Mutating a nanobody against a DUF2190 domain-containing protein

The target is a DUF2190 domain-containing protein from Haloferuviridae, possibly a single domain of it.

Target sequence: MSTTQGEHTFDTEVLVSGEEIRGYSAASQLTQGEPVGISGDYEVDASASGEGDFIGVALYDVASGEEVAIAGDDCEVRVEVSETITAGEELLPDGVGSFESVGTSAGSNGVAIAQEGAASGELVEAYIYAVQGSEA

Starting nanobody, numbered sequentially along the chain: EVQLVESGGGLVQAGGSLRLSCAASGSILGAKLVGWYRQAPGKQRVVVASIASSGRLLYSNSVKGRFTISRDNAKNTVYLQMNSLKPEDTAVYYCWLVFSVYDHYWGQGTQVTVSS

Computed backbone of the complex, before any changes:
Amino acid sequence: MSTTQGEHTFDTEVLVSGEEIRGYSAASQLTQGEPVGISGDYEVDASASGEGDFIGVALYDVASGEEVAIAGDDCEVRVEVSETITAGEELLPDGVGSFESVGTSAGSNGVAIAQEGAASGELVEAYIYAVQGSEA
Amino acid sequence: EVQLVESGGGLVQAGGSLRLSCAASGSILGAKLVGWYRQAPGKQRVVVASIASSGRLLYSNSVKGRFTISRDNAKNTVYLQMNSLKPEDTAVYYCWLVFSVYDHYWGQGTQVTVSS
């Protein structure tokens, strides 16, 4: 939940565009830009490696048990990467709180496209094109 | 199952143009992503152009202003107009559709070779 004043700060840091934003309870502490997956009824935790449980990106830091806004597909968000990324690379969760390139994880489908390059540990603008449970 | 067939590749001089086409065997409506990626030998594949489900066009910086993606939903066809081609654009180009995290489709690809 946000107000028109002080609670809109997450829009300026990581959310670039998109309206597929849903609230979940955080099963553990999460950080902004982190990929998440479903861990219980209306509950999310850090995503496992790969595309299999990924549902979106945490938009702000959150403590365990608190509500977090998750940006889903068709959103452009800044996400943390765990390796050097070149614009146009497909990304997927690395299983430890960041995204990595599909090119180093042979056989996996990506969930996002990097819109710019970034070094390991930086945030990179990415378009999320697929999440679990968003099939038409 | 959707099958994709790319065409329009070939050998072209630097500064030239090519138009790639991708014919889908089924409807491309409802796809979350319609796009083109390319892969040069020994390199990672990269997405160069795509159309989001919202209709928004997404381009990598290396091709922005030179490439234009479009689609014809009535013909279930995706196009990539490539202008001002450079030797570094040499790659196999693949048409690519995404309907879900698991439903990705791509064709056999079409070779584009840009000579200097």
């Amino acid at each position: 939940m946000s107000t028109t004043q002080g609670e809109h700060t997450f829009d300026t840091e990581v959310l670039v565009s998109g309206e597929e934003i849903r609230g979940y309870s955080a099963a553990s502490q999460l950080t902004q830009g982190e990929p998440v997956g479903i861990s219980g009824d209306y509950e999310v935790d850090a995503s496992a490696s790969g595309e299999g449980d990924f549902i979106g990106v945490a938009l702000y830091d959150v403590a365990s048990g608190e509500e977090v806004a998750i940006a889903g597909d068709d959103c452009e968000v800044r996400v943390e990467v765990s390796e050097t990324i070149t614009a146009g690379e497909e990304l997927l969760p690395d299983g430890v709180g960041s995204f990595e390139s599909v090119g180093t994880s042979a056989g996996s489908n990506g969930v996002a496209i990097a819109q710019e390059g970034a070094a390991s540990g930086e945030l990179v603008e990415a378009y999320i094109y697929a999440v679990q449970g968003s099939e038409a | 199952e959707v099958q994709l067939v790319e065409s329009g590749g070939g050998l072209v001089q630097a500064g030239g143009s090519l138009r790639l086409s991708c014919a889908a065997s089924g409807s491309i409506l409802g796809a979350k992503l319609v796009g083109w990626y390319r892969q040069a030998p020994g390199k990672q594949r990269v997405v160069v152009a795509s159309i989001a489900s919202s209709g928004r066009l997404l381009y990598s910086n290396s091709v922005k202003g030179r490439f234009t993606i479009s689609r014809d939903n009535a013909k279930n066809t995706v196009y990539l107009q490539m202008n001002s081609l450079k030797p570094e654009d040499t790659a196999v180009y693949y048409c690519w559709l995404v309907f879900s995290v698991y439903d990705h489709y791509w064709g056999q690809g079409t070779q584009v070779t840009v000579s200097s």

All structures and binding effects here are computed, not measured.

Problem 1. The starting nanobody is the first reference. Its K32 forms a salt bridge with target D73, R56 bonds with target S17 and E76, and F99 grazes the target's tail. What does K32F+R56Y+F99W do?

Solution. It is predicted to weaken binding greatly, leaving no reliable placement. Losing positive charges beside acidic residues may contribute, but no mutation can be singled out.

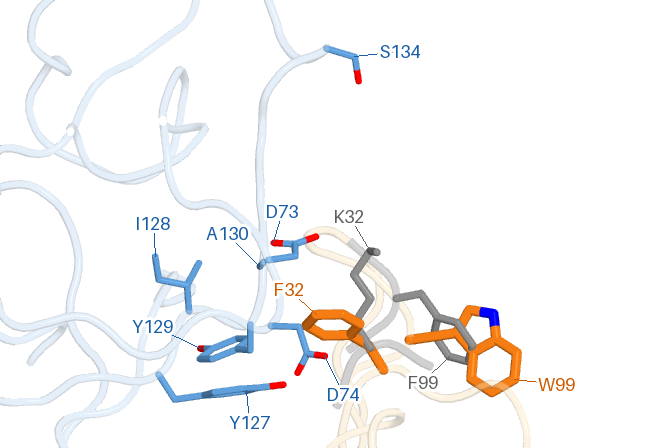
K32F and F99W near target D73, Y129 and S134, with old side chains gray, new ones orange and target residues blue. Each close-up shows one of several predicted models, with close polar atoms joined by dashes; the text follows the consensus of the predictions, so the two can differ.

Problem 2. H104 in CDR3 rests against target N109 and Y129. How does H104L fare?

Solution. It scores far below the reference and cannot be docked with confidence. Histidine's flat, polar ring probably suits the neighboring amide and phenol better than branched leucine does.

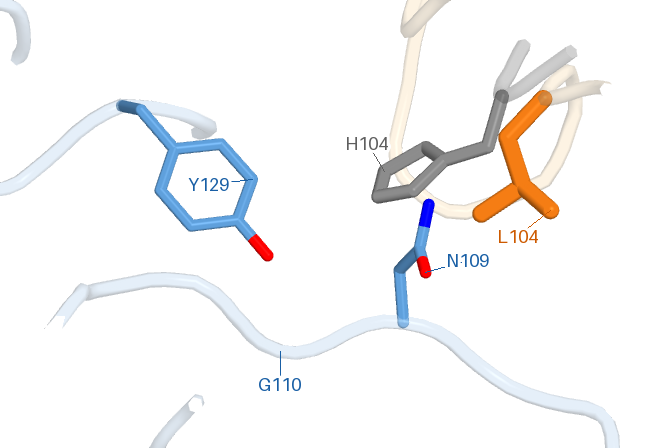
H104L beside target N109, G110 and Y129.

Problem 3. The binder's S54 brushes target D74, while L58 and V98 lie against target Y127 and Y129, respectively. What follows from S54Y+L58F+V98L?

Solution. The predicted effect is strongly negative, and the binding arrangement becomes uncertain. Each side chain grows, so crowding is plausible, though its source is unresolved.

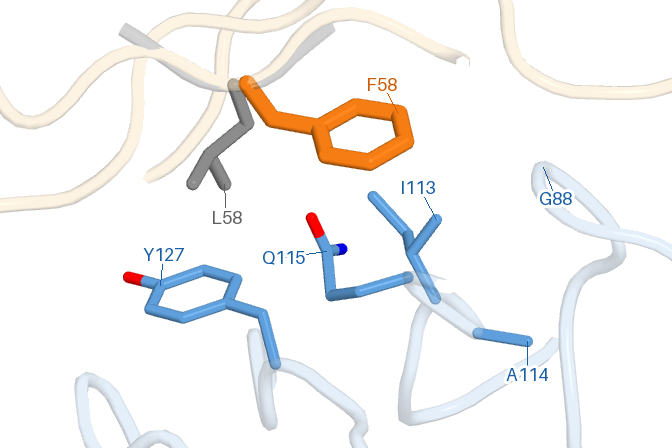
L58F overlaid on the reference pose, near target I113, Q115 and Y127.

Problem 4. S50 in CDR2 only grazes target I113. What does S50T change?

Solution. It is computed to be favorable and becomes the reference. T50 still hardly reaches I113, but binder K32, R56 and W96 gain contacts with target S134, Y127 and I113, respectively. Binder V47 loses target E90, and A52 loses Y127. The added methyl may subtly reseat the nanobody.

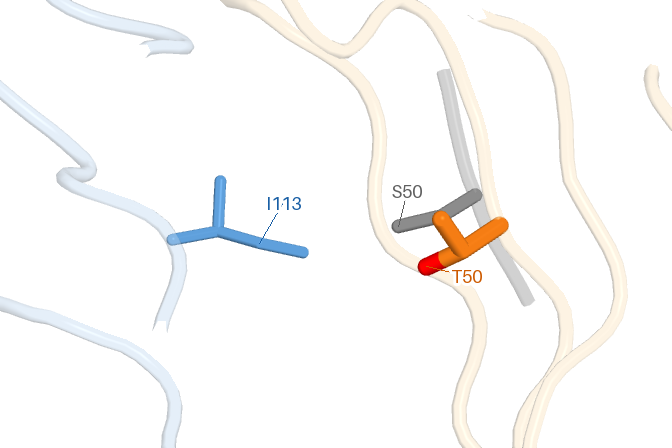
S50T beside target I113.

Problem 5. Binder R56 now forms salt bridges with target D74 and E76, hydrogen-bonds to S17 and the D74 backbone, and leans on Y127. How does R56K compare?

Solution. It scores below the reference. K56 keeps S17 and Y127 but loses the acidic partners, and binder Y102 loses its hydrogen bond to target G52. Positive charge alone seems insufficient, perhaps because lysine lacks arginine's broad, flat bonding group.

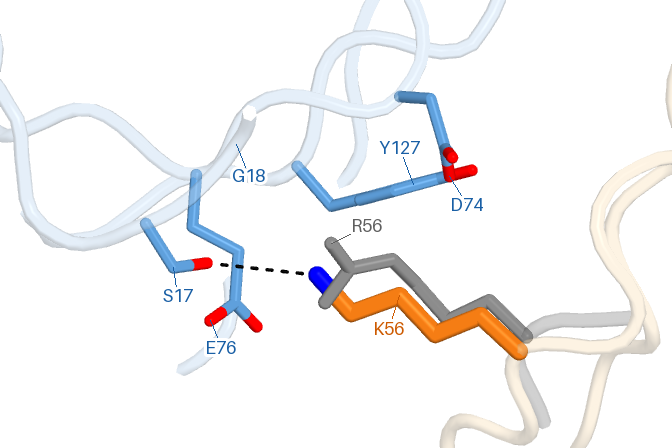
R56K near target S17, D74, E76 and Y127.

Problem 6. D103 in CDR3 has no lasting target contact. What is the effect of D103E?

Solution. The predicted effect is neutral, so the reference stays. E103 also has no steady partner, which probably explains why the extra length matters little.

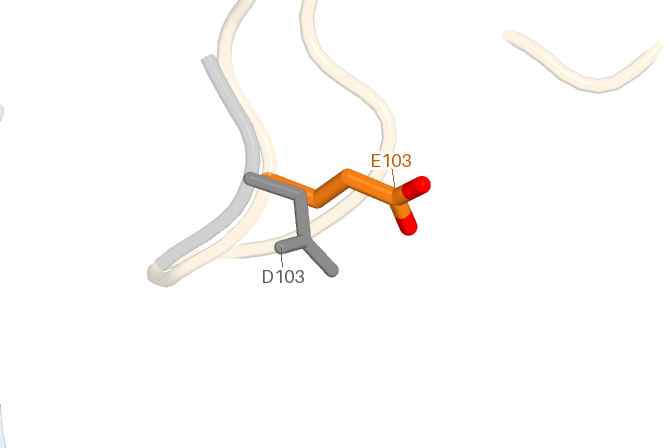
D103E, with no target residue close enough to be drawn.

Problem 7. Binder R56 pairs with target D74 and E76. What happens with R56E?

Solution. The variant is much less likely to bind, by the model, which finds no dependable pose. A carboxylate here would probably repel both former partners.

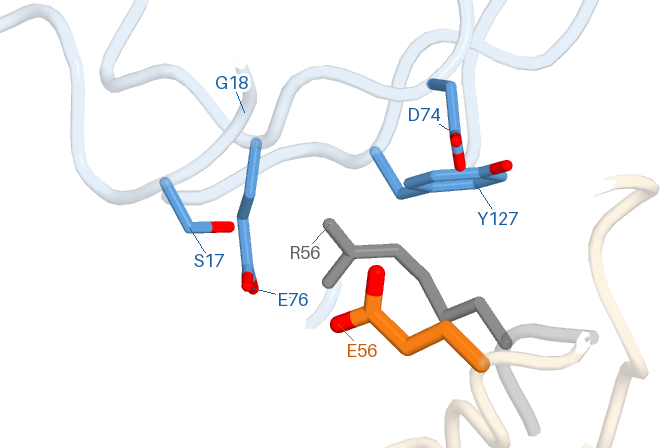
R56E near target D74, E76 and Y127.

Problem 8. Binder L33 contacts target Y129, L58 contacts target Y127, and F99 shares a backbone hydrogen bond with target A136. How does L33D+L58Y+F99L fare?

Solution. It is computed to be highly unfavorable, with no trustworthy complex. Burying a charge against Y129 could be costly, but the other mutations may contribute.

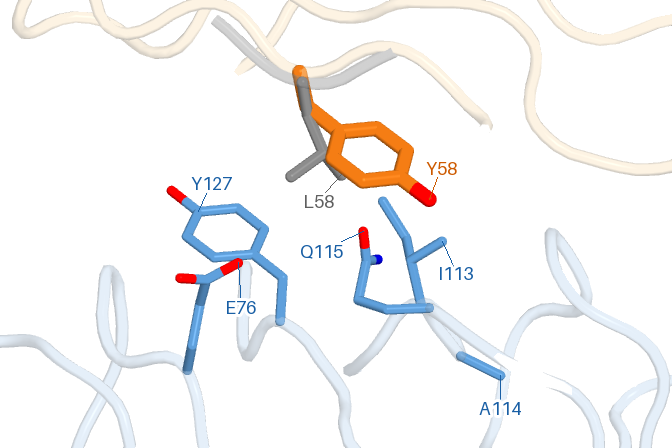
L58Y overlaid on the reference pose, near target I113, Q115 and Y127.

Problem 9. Binder S54 hydrogen-bonds to target D74, S100 touches target E135, and Y102 hydrogen-bonds to target G52, N109 and Q132. What does S54L+S100D+Y102F do?

Solution. It is predicted to weaken binding. L54 and D100 only skim the target, and F102 retains just its packing on G52. Binder K32 gains a bond to the target V131 backbone, while V46 loses target G88. Removing hydrogen-bonding hydroxyls is a plausible cause, though the mutations are not separated.

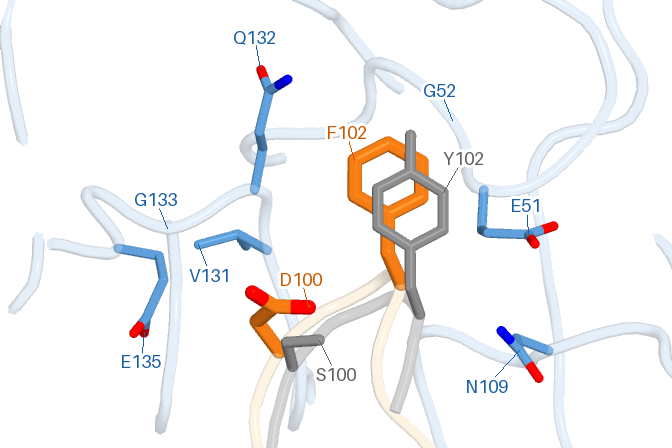
Y102F and S100D near target G52, N109, Q132 and E135.

Problem 10. L33 in CDR1 sits against target Y129. How does L33F compare?

Solution. It scores far below the reference, and its placement is unreliable. Both residues are hydrophobic, so the site seems to select for leucine's size and shape.

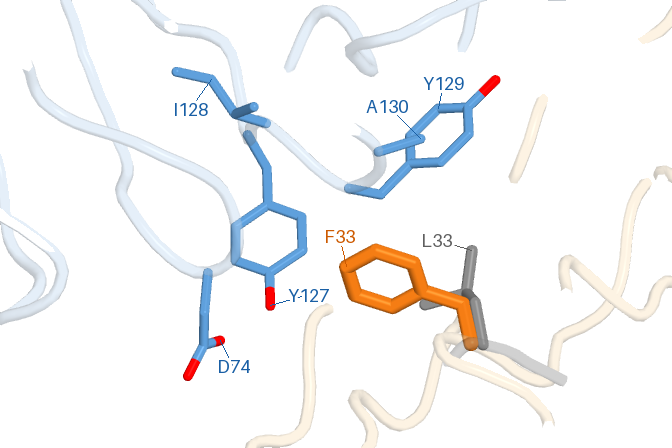
L33F near target Y127, Y129 and A130.

Problem 11. A31 in CDR1 brushes target A136. What comes of A31Y?

Solution. It scores level with the reference and is not kept. Y31 also only brushes A136, suggesting that the ring finds room but no useful surface.

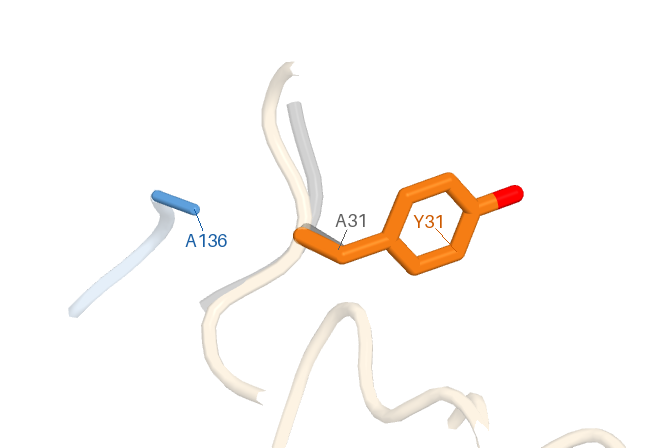
A31Y beside target A136.

Problem 12. V98 in CDR3 presses against target Y129. What is the effect of V98F?

Solution. The predicted effect is severely negative, with no convincing pose. The ring is probably too large for the space beside Y129.

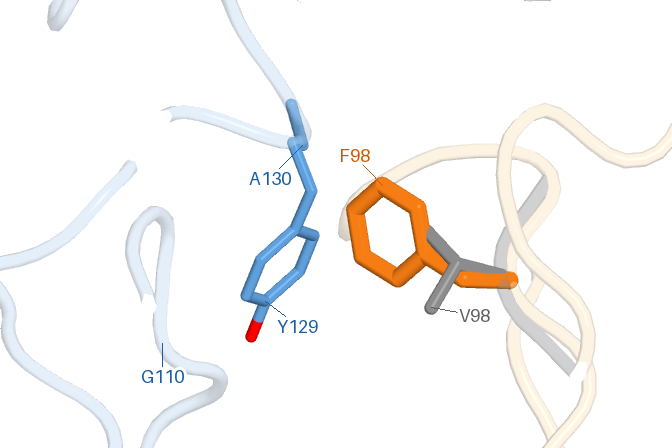
V98F overlaid on the reference pose, near target G110, Y129 and A130.

Problem 13. How does V98G affect the same contact between binder V98 and target Y129?

Solution. It is predicted to weaken binding sharply, again leaving the pose uncertain. Glycine presumably leaves a gap and loosens the backbone. Together with V98F, this suggests a close fit for valine.

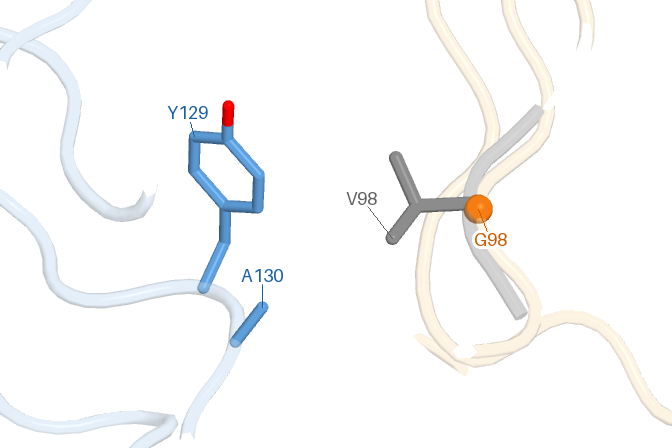
V98G overlaid on the reference pose, near target Y129 and A130.

Problem 14. Binder V34 has no steady target contact, R56 pairs with target D74 and E76, and L58 touches target Y127. What does V34M+R56H+L58W do?

Solution. It is computed to be favorable, and all three mutations enter the reference. M34 remains out of contact. H56 gives up the salt bridges but hydrogen-bonds to E76 and lies against Y127. W58 spreads over target I113, Q115 and Y127 and hydrogen-bonds to Q115. Binder V47 regains target E90, while W96 loses I113. The broad indole may offset the lost charge pairs, but no mutation's share is isolated.

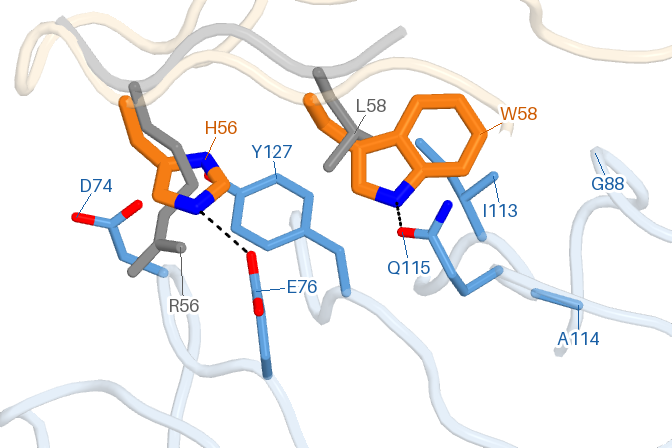
R56H and L58W near target E76, I113, Q115 and Y127.

Problem 15. Binder K32 forms a salt bridge with target D73, hydrogen-bonds to S134 and touches A136. How does K32I fare?

Solution. The variant is more likely to bind, by the model, and becomes the reference. I32 nestles against target A130, S134, E135 and A136. Binder S53 gains contact with target A136, and N61 with Q115. Close packing against the tail apparently outweighs the salt bridge.

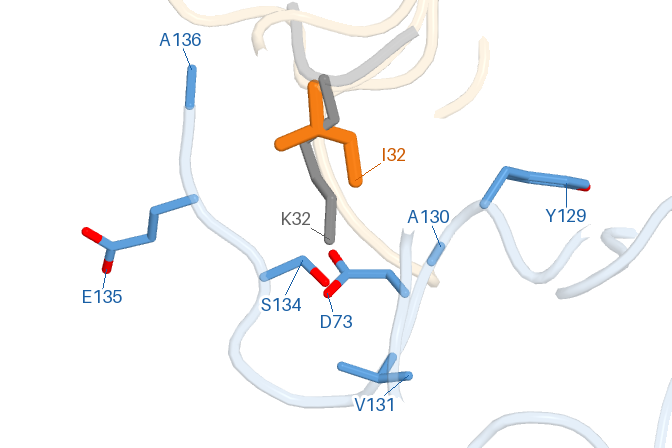
K32I near target D73, A130, S134, E135 and A136.

Problem 16. Binder S53 touches target A136, the Y59 backbone bonds to target Q115, and F99 grazes target S134. What follows from S53A+Y59F+F99I?

Solution. It scores far below the reference, without a dependable docking arrangement. The contacts do not explain so large a drop, since F59 could still offer the same backbone bond and F99 contributes little contact.

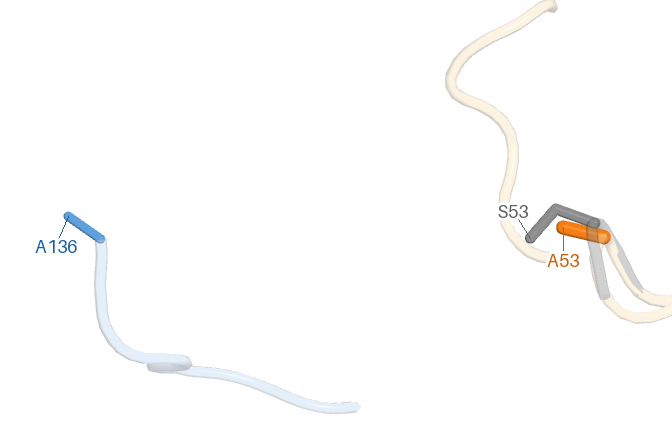
S53A beside target A136.

Problem 17. Binder A31 and S53 lie by target A136, and L33 meets target Y129. What does A31P+L33G+S53N do?

Solution. It is computed to be very unfavorable, and the model cannot settle on a pose. Glycine removes the side chain facing Y129 and proline may reshape CDR1, but the cause cannot be assigned.

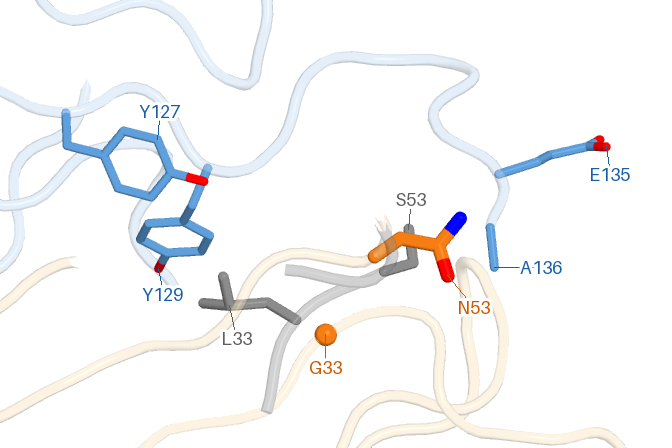
L33G and S53N overlaid on the reference pose, near target Y127, Y129 and A136.

Problem 18. Binder W58 covers target I113, Q115 and Y127 and hydrogen-bonds to Q115. How does W58V compare?

Solution. The predicted effect is strongly negative, with no credible placement. Valine is probably too short to span this patch and has no side-chain hydrogen-bond donor.

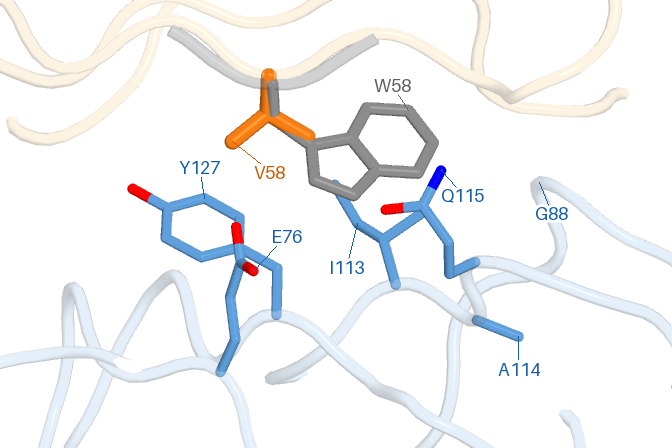
W58V overlaid on the reference pose, near target I113, Q115 and Y127.

The best design comes from trial 15 and carries K32I+V34M+S50T+R56H+L58W. It scores far above the start, with a confidently predicted interface.

Final sequence: EVQLVESGGGLVQAGGSLRLSCAASGSILGAILMGWYRQAPGKQRVVVATIASSGHLWYSNSVKGRFTISRDNAKNTVYLQMNSLKPEDTAVYYCWLVFSVYDHYWGQGTQVTVSS

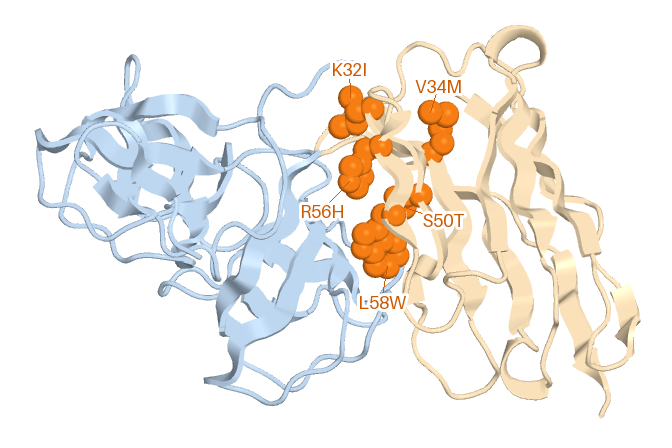
The final complex, with the target pale blue, the binder pale orange and side chains that differ from the start as orange spheres.

The predictions favor a closely fitted surface around target Y129, made by binder L33, W96, V98 and H104. Keep leucine at 33, valine at 98 and histidine at 104, since every tested variant that replaces one fares far worse. Over target I113, Q115 and Y127, they favor tryptophan at binder position 58, with histidine at 56 beside it. Threonine is preferred to serine at 50, and isoleucine to lysine at 32, against the target's tail.

The modelled interface also uses a salt bridge from binder R45 to target E90, a backbone bond from V47 to target G88, and V101 packing by target A130 to Q132, none tested by mutation. Hydroxyls at binder positions 54 and 102 appear worth keeping. The predictions argue against glutamate or lysine at 56, valine at 58, and either a bulky ring or glycine at 98, while the changes tried alone at peripheral positions 31 and 103 offer no gain.